A tyrosine on a short helix sits at the centre of this site on a zinc finger SWIM domain-containing protein. Arginines lie to one side of it and a stretch of strand to the other. The binder is an antibody Fv, and each step compares a variant with the best design so far, called the reference. All structures and outcomes here are computed, and none is measured.

Target: MSTTTSYDDALATRPFKHAIDRRDRRALSERLVVLEHGPDVYRVYSEDGTEYLVDIRTPSCTCPDFMYRDADCKHIRRARIEAGEHDLDSLAATVDGTIEKLDDHIANLAAQRAELVRLQRDIDRFGDDA

Starting design: VH: QVQLVQSGAEVKKPGASVKVSCKASGYTFTDHFIHWVRQAPGQGLEWMGYIDPDDGGTKYAQNFQDRVTMTRDTSISTAYMELSRLRSDDTAVYYCARPGTGGLAPLFLGYWGQGTTVTVSS VL: DIVMSQSPSSLSASVGDRVTITCKSSQSLRREQFGLNYLAWYQQKPGKSPKLLIYWASSLASGVPDRFSGSGSGTDFTLTISSLQPEDFATYYCQQRGKYSTFGQGTKLEIK

Predicted structure:
Amino acid sequence: MSTTTSYDDALATRPFKHAIDRRDRRALSERLVVLEHGPDVYRVYSEDGTEYLVDIRTPSCTCPDFMYRDADCKHIRRARIEAGEHDLDSLAATVDGTIEKLDDHIANLAAQRAELVRLQRDIDRFGDDA
Amino acid sequence: QVQLVQSGAEVKKPGASVKVSCKASGYTFTDHFIHWVRQAPGQGLEWMGYIDPDDGGTKYAQNFQDRVTMTRDTSISTAYMELSRLRSDDTAVYYCARPGTGGLAPLFLGYWGQGTTVTVSS
Amino acid sequence: DIVMSQSPSSLSASVGDRVTITCKSSQSLRREQFGLNYLAWYQQKPGKSPKLLIYWASSLASGVPDRFSGSGSGTDFTLTISSLQPEDFATYYCQQRGKYSTFGQGTKLEIK
């Protein structure tokens, strides 16, 4: 182990949720059902049965997130994923990179803990009757 | 099922502020926008704006832009509408409302609170 | 912003009558390539919260009797009650759903 990470670097790590766009997270994780409706047009059903119409080309969606925010909403992203037209490789690379950073921080914290346990043992040695 | 329960009636003097609450239940609060609509006595419905409870983003009708603030507290599933610098013509019933689900149109207001009467008098 | 105009402002009718209420918008409400009109109709009885009747101009909301229907496209829309019932005496509002929303001024339907 040749690399040392400062305590300030460890505290700068953001929660995992903020490293990945929440619409991508929801598009991947939510129970959405995607059905073909026409060329590049899909019906997307949310878990509660709400129906959304999605065009993956323009793109457009009948949901509030698209209509009010001009966002590529989770419905558009999910329909693109199901159609094979979403850049999953880039997203996967971001997730992998984030996991790698977290693993590094876990290793650094584990090393710091091990040093304190060692020190605790050293302190006990000065108090030992044996 | 879905319920929107609003705070009680308020009596205010001109120049004061009022904050109306809307407690949501029966669904995931952050999944649906909350709209506010008011109705003066004997008058029609007037849309005031919305809040996205997920990130707190808002949009206000032009004539309320400088006096209204919409907020939410996701820990108690409650949306708030605060109207400042009250005038006598702000006397109205104030409703919170949510888009419909399960076959209802996602942009159109299928669930409504019971209304909160705000009276502004000198 | 989009102005919504309803006519008539009030209407008297008898049980069993066919009633039509019109709504005109200052701009086309047909905004998506899906061919959808961003217009809804609401019913409100005195002292009660509004109730959604029709969405996307012509789709009947859940639990709404089939004597209610909506029609029209673009700027001109109609709400029709095919055979008026006693519980239908109320005020009716149209609403547009763009980035900003506006309601029509209302049509009060009274018993004759």

Numbering runs sequentially along each chain. Binder residues are marked heavy or light, and all others, including that central Tyr68, belong to the target.

## Step 1: Heavy 101

Problem: Would changing heavy threonine 101 to serine improve on the starting design?

Solution: No, the prediction is a lateral move, and the reference stays. Threonine rests against Asp48, while serine, a methyl group smaller, only grazes Asp48 and Thr50. Heavy Asp52 also loses its salt bridge to Arg22, at little apparent cost.

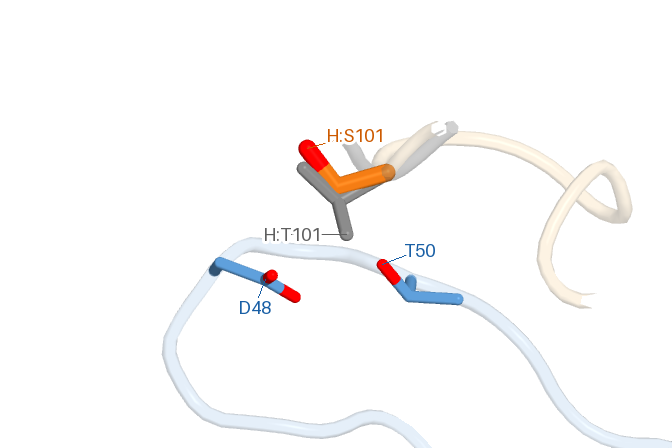
Heavy threonine 101 (gray) to serine (orange), with target Asp48 and Thr50 in blue. Each close-up shows one of several predicted models, with close polar atoms joined by dashes; only those that persist from model to model count as bonds in the text.

## Step 2: Light 33

Problem: How does light glutamine 33 to tyrosine affect the favourability of binding?

Solution: It is predicted to go down. The glutamine just reaches Asp55, Thr58 and Ser60, and the variant has no reliably modelled position on the target. A rigid aromatic ring may fit this edge poorly.

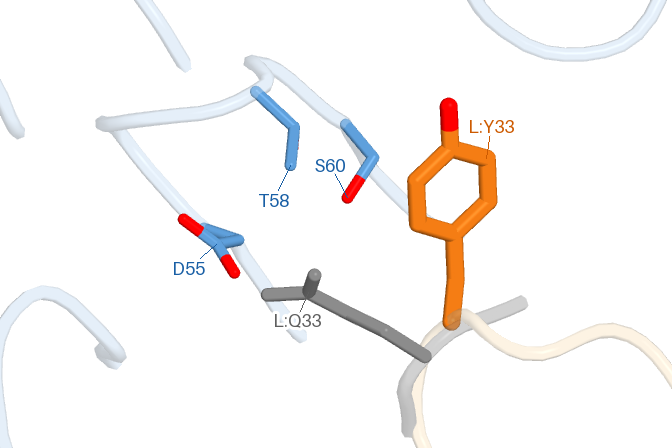
Light glutamine 33 to tyrosine, with target Asp55, Thr58 and Ser60.

## Step 3: Heavy 102 and 107

Problem: Is heavy glycine 102 to phenylalanine, with heavy leucine 107 to aspartate, harmful or helpful?

Solution: Very harmful to predicted binding. In the reference, the glycine backbone hydrogen-bonds to Thr50, and the leucine nestles among Pro64, Met67 and Tyr68. The variant's placement is uncertain. Burying a charge in that greasy patch is probably costly, though the new ring could also crowd the strand.

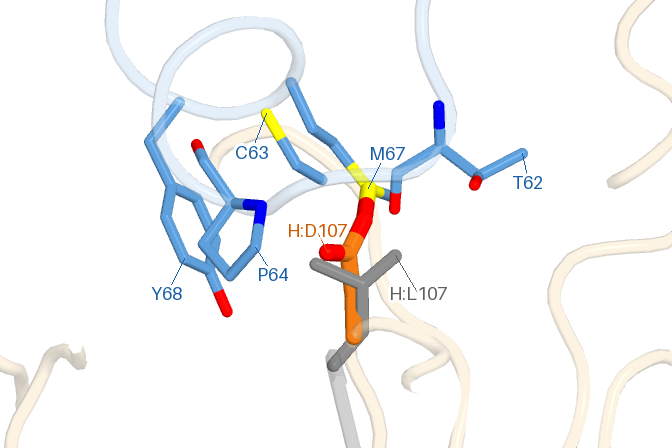
Heavy leucine 107 to aspartate, with target Pro64, Met67 and Tyr68.

## Step 4: Heavy 54 and light 36

Problem: What is the net effect of heavy aspartate 54 to glutamate plus light leucine 36 to valine?

Solution: A large loss in predicted binding. The aspartate forms salt bridges with Arg22 and Arg26, while the leucine brushes Leu53 and Thr62. Glutamate's extra length may misplace the charge, but without a dependable structure, neither change can be singled out.

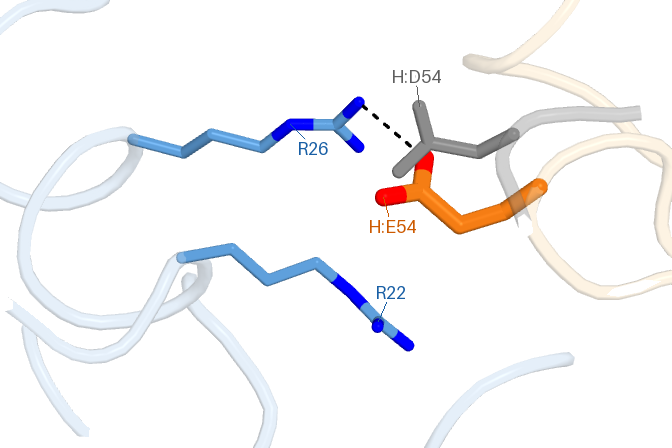
Heavy aspartate 54 to glutamate, with target Arg22 and Arg26.

## Step 5: Heavy 106 and light 97

Problem: Would heavy proline 106 to leucine and light arginine 97 to leucine improve the reference?

Solution: No, a predicted setback. The proline lies against Thr50 and Tyr52, and the arginine both leans on Tyr68 and hydrogen-bonds to it. A leucine side chain cannot make that bond, but the new complex is too uncertain to reveal the cause.

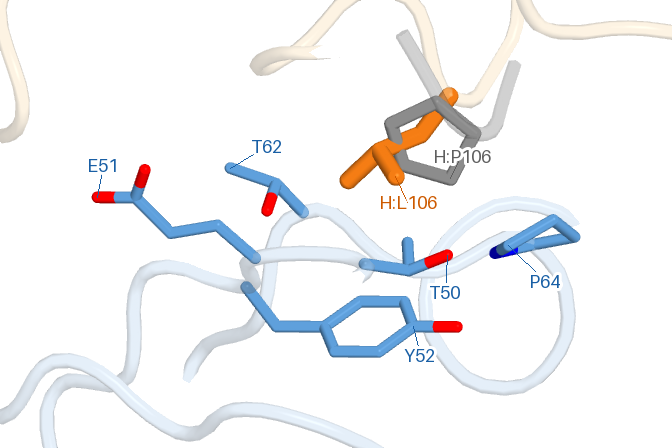
Heavy proline 106 to leucine, with target Thr50, Tyr52 and Pro64.

## Step 6: Heavy 104 and light 34

Problem: How does binding respond to heavy leucine 104 to aspartate with light phenylalanine 34 to tryptophan?

Solution: Its computed favourability falls. The leucine has no consistent partner, whereas the phenylalanine fits against Val41, Leu53 through Asp55, and Ser60 through Thr62. Tryptophan may be too large there, or the new charge unwelcome. No clear pose emerges to settle it.

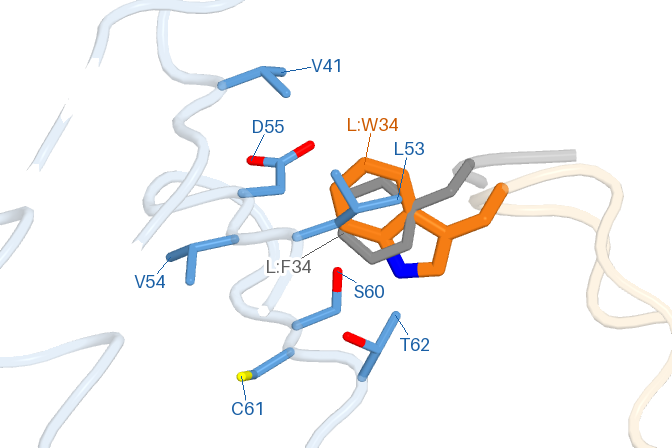
Light phenylalanine 34 to tryptophan, with target Val41, Leu53 and Thr62.

## Step 7: Light 34

Problem: Does light phenylalanine 34 to isoleucine help or harm the complex?

Solution: It is predicted to harm it badly. The fit against Leu53, Val54 and Cys61 gives way to an unresolved arrangement. Isoleucine is hydrophobic too, which suggests that this surface needs the size and flat shape of the phenyl ring.

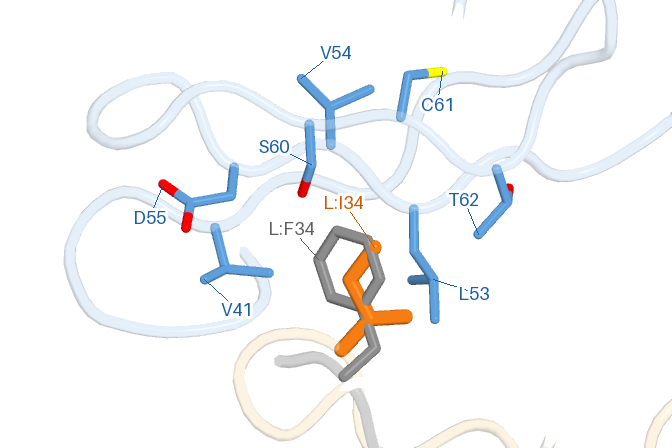
Light phenylalanine 34 to isoleucine, with target Leu53, Val54 and Cys61.

## Step 8: Heavy 54 and light 33

Problem: What do heavy aspartate 54 to glutamine and light glutamine 33 to threonine do on balance?

Solution: They bring a large predicted loss, with no trustworthy pose. Glutamine removes the charge that pairs with Arg22 and Arg26, and threonine shortens a side chain near Asp55. The salt bridges seem the likelier cause, although this position is never changed alone.

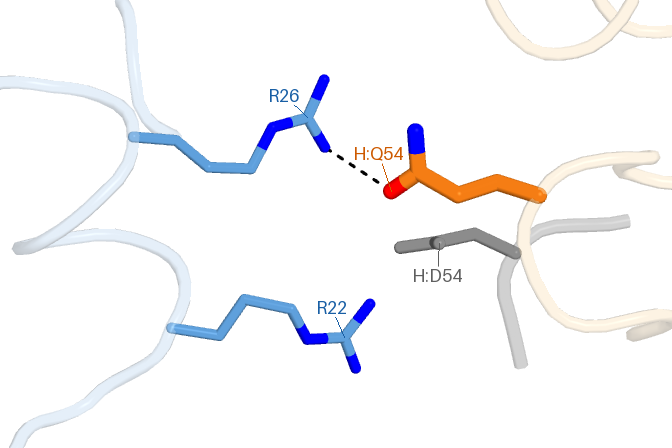
Heavy aspartate 54 to glutamine, with target Arg22 and Arg26.

## Step 9: Heavy 31 and light 97

Problem: Would heavy aspartate 31 to tryptophan with light arginine 97 to lysine make a better binder?

Solution: No, it is modelled as a setback, so the start remains the reference. Tryptophan cannot keep the aspartate's salt bridge to Arg26, and lysine lacks the flat end group that arginine can offer Tyr68. Either could matter, and the new contacts are uncertain.

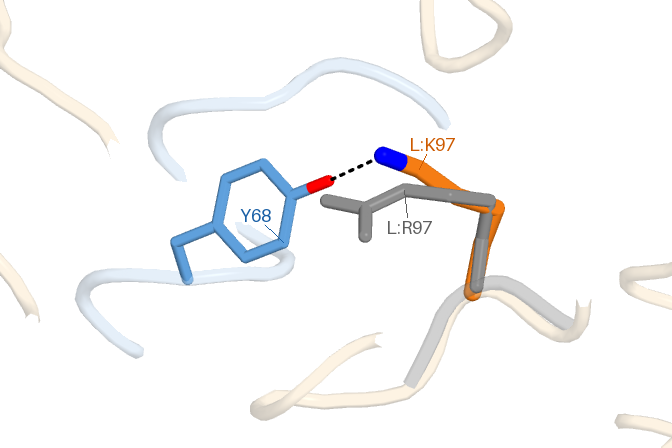
Light arginine 97 to lysine, with target Tyr68.

## Step 10: Heavy 106

Problem: How does heavy proline 106 to glycine affect the favourability of binding?

Solution: It rises sharply in the prediction, and this variant becomes the reference. Proline presses on Thr50 and Tyr52, while glycine only skims them and Pro64, so these contacts do not explain the gain. Removing the rigid ring may let the CDR-H3 loop settle better along the target's strand.

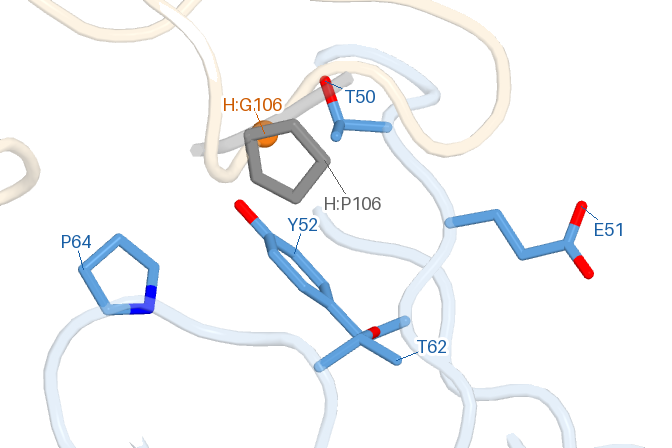
Heavy proline 106 to glycine, with target Thr50, Tyr52 and Pro64.

## Step 11: Heavy 57 and light 31

Problem: Are heavy glycine 57 to tyrosine and light arginine 31 to leucine harmful or helpful together?

Solution: Helpful to predicted binding, and both carry forward. Glancing contacts become real packing: the tyrosine against Arg69, and the leucine against Met67, a natural hydrophobic partner. The backbone of heavy Leu107 also gains a hydrogen bond to Tyr68. Either change, or both, may be responsible.

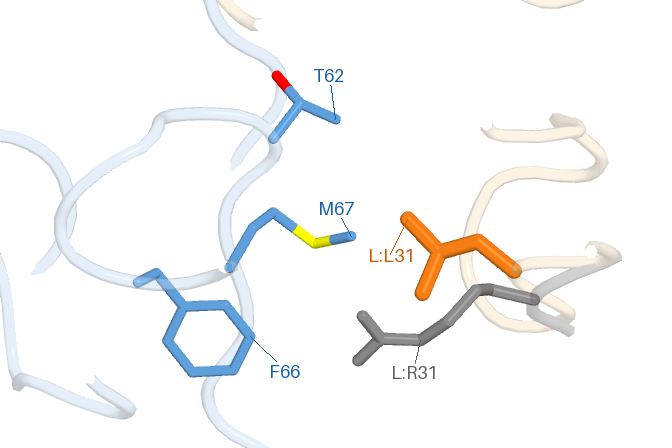
Light arginine 31 to leucine, with target Thr62, Phe66 and Met67.

## Step 12: Heavy 33 and 52

Problem: What is the net effect of heavy phenylalanine 33 to asparagine with heavy aspartate 52 to glycine?

Solution: A large computed loss, and the binder cannot be placed with confidence. The phenylalanine covers Pro64, Tyr68 and Arg69, and the aspartate pairs with Arg69. Losing these presumably outweighs any relief from removing a negative charge near Asp65.

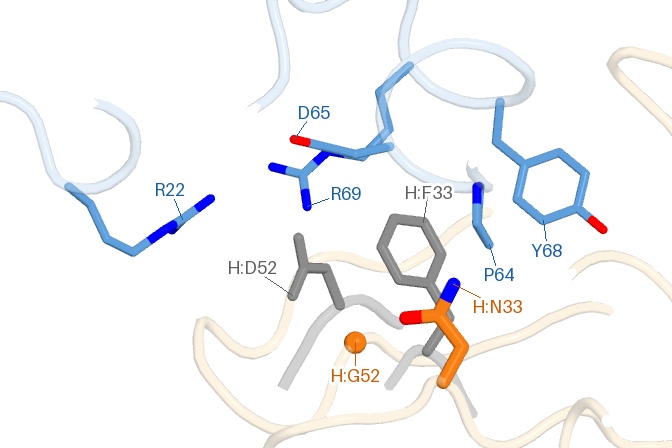
Heavy phenylalanine 33 to asparagine and heavy aspartate 52 to glycine, with target Pro64, Asp65, Tyr68 and Arg69.

## Step 13: Heavy 33 and light 97

Problem: Would heavy phenylalanine 33 to valine plus light arginine 97 to tyrosine beat the reference?

Solution: No, binding is expected to weaken. Valine still touches Tyr68 but misses Pro64 and Arg69, and the new tyrosine finds no lasting partner where arginine held Tyr68. Heavy Asp31 also loses its bridge to Arg26. New contacts, including a hydrogen bond from heavy His35 to Tyr68, apparently fail to compensate.

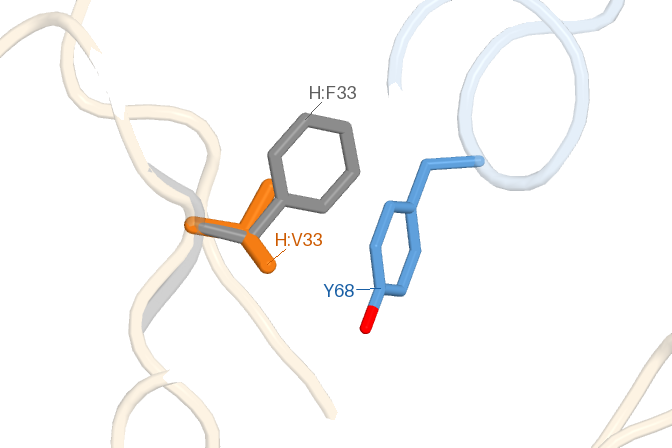
Heavy phenylalanine 33 to valine beside target Tyr68, with the old binder overlaid on the new pose.

## Step 14: Heavy 33 and light 34

Problem: How does binding fare with heavy phenylalanine 33 to leucine and light phenylalanine 34 to threonine?

Solution: Its predicted favourability drops steeply, leaving no convincing pose. The heavy chain loses its ring against Pro64, Tyr68 and Arg69, and the light chain its ring between Leu53 and Thr62. The smaller replacements probably cannot cover those surfaces, though their separate costs are unknown.

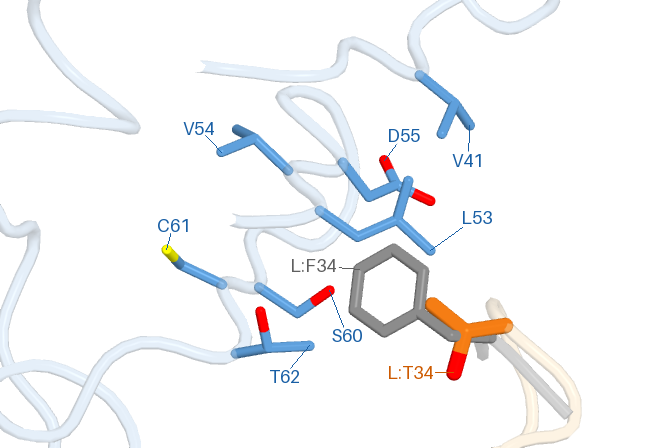
Light phenylalanine 34 to threonine, with target Leu53, Val54 and Thr62.

## Step 15: Light 98

Problem: Is light glycine 98 to isoleucine harmful or helpful?

Solution: Very harmful to the modelled complex. Glycine sits just within reach of Tyr68, whereas isoleucine grazes Met67 and the binder shifts. Light Phe34 now meets His37, and heavy Asp31 loses its bridge to Arg26. There may be no room for a branched side chain in the original pose.

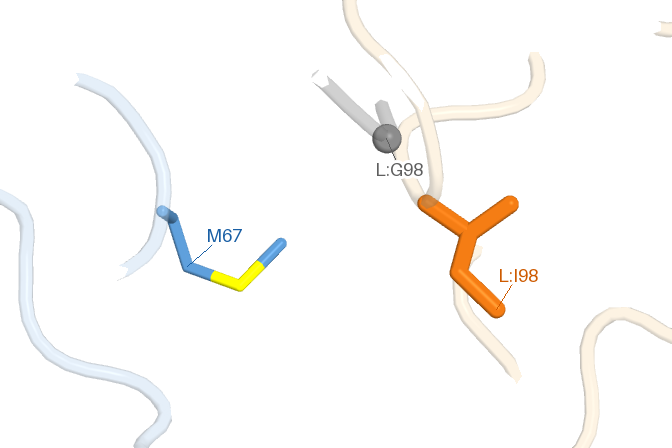
Light glycine 98 to isoleucine beside target Met67, with the old binder overlaid on the new pose.

## Step 16: Light 33 and 97

Problem: What is the net result of light glutamine 33 to lysine with light arginine 97 to alanine?

Solution: A gain in predicted binding, and both changes join the reference. Lysine gives up glutamine's hydrogen bond to Asp55 and only brushes it, though their charges are complementary. Alanine hardly reaches Tyr68, which loses hydrogen bonds from the arginine and the heavy Leu107 backbone. In exchange, heavy His35 hydrogen-bonds to Tyr68 and light Lys99 packs against it. Alanine may make room for this arrangement, but neither change is tested alone.

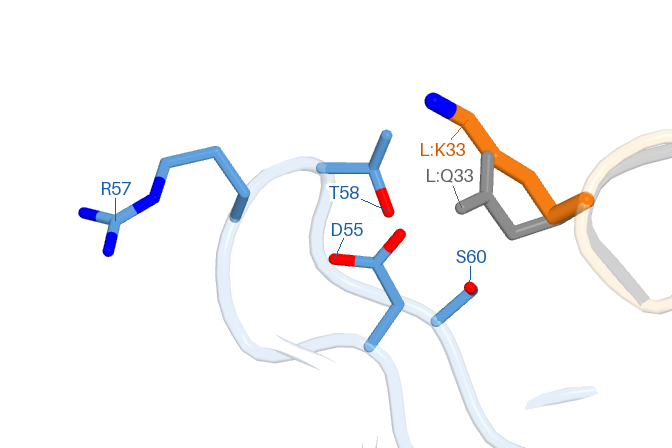
Light glutamine 33 to lysine, with target Asp55, Arg57, Thr58 and Ser60.

## Step 17: Heavy 35

Problem: Would heavy histidine 35 to leucine improve the reference?

Solution: No, predicted binding is about level, so histidine stays. Leucine keeps the packing on Tyr68 without the hydrogen bond. Elsewhere, heavy Tyr50 gains a bond to the Tyr68 backbone while heavy Thr30 loses one to Arg26, among trades that seem to cancel.

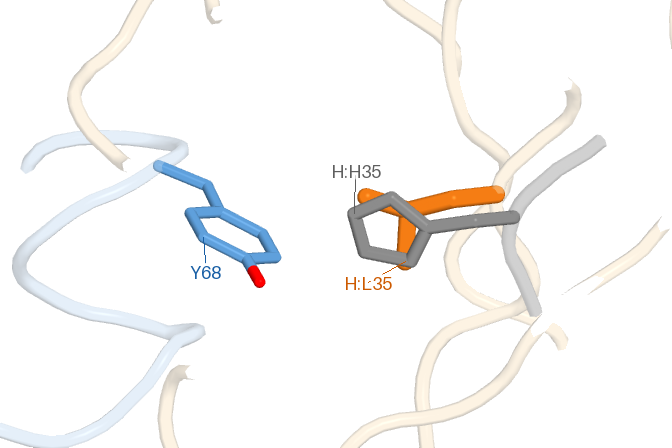
Heavy histidine 35 to leucine, with target Tyr68.

## What this target wants

The best design comes from step 16 and is predicted to bind far better than the start. It carries heavy Tyr57 and Gly106, and light Leu31, Lys33 and Ala97.

Final design: VH: QVQLVQSGAEVKKPGASVKVSCKASGYTFTDHFIHWVRQAPGQGLEWMGYIDPDDGYTKYAQNFQDRVTMTRDTSISTAYMELSRLRSDDTAVYYCARPGTGGLAGLFLGYWGQGTTVTVSS VL: DIVMSQSPSSLSASVGDRVTITCKSSQSLRLEKFGLNYLAWYQQKPGKSPKLLIYWASSLASGVPDRFSGSGSGTDFTLTISSLQPEDFATYYCQQAGKYSTFGQGTKLEIK

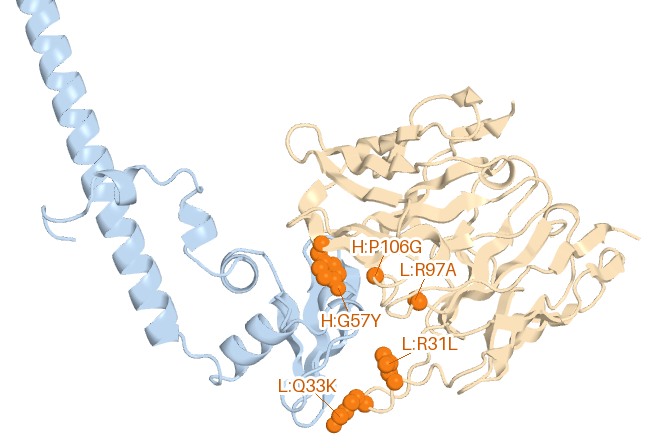
The final complex, with the target pale blue, the binder pale orange and side chains that differ from the start as orange spheres.

The predictions favor an aromatic and hydrophobic cradle for Tyr68 and its helix, built from heavy Phe33, Tyr50 and Leu107, with histidine or leucine at heavy 35. Light Leu31 and Tyr38 cover the target's Met67. Acidic side chains at heavy 31, 52, 54 and 55 meet the cluster of Arg22, Arg26 and Arg69, while heavy Tyr57 lies along Arg69 and light Lys99 pairs with Asp70.

Along the strand, the predictions favor phenylalanine at light 34 and glycine at heavy 106. In the final model, the backbones of heavy Gly102 and Gly103 hydrogen-bond to target Thr50 and Glu51, and heavy Leu104 rests on Glu51 through Leu53. Near Tyr68, small residues fare best: glycine at light 98, and alanine at light 97 when paired with light Lys33.

The clearest things to avoid are isoleucine at light 34 or 98 and tyrosine at light 33. Less directly, the paired changes argue against shrinking heavy Phe33, putting a charge at heavy 107, or disturbing the aspartates that face the target's arginines.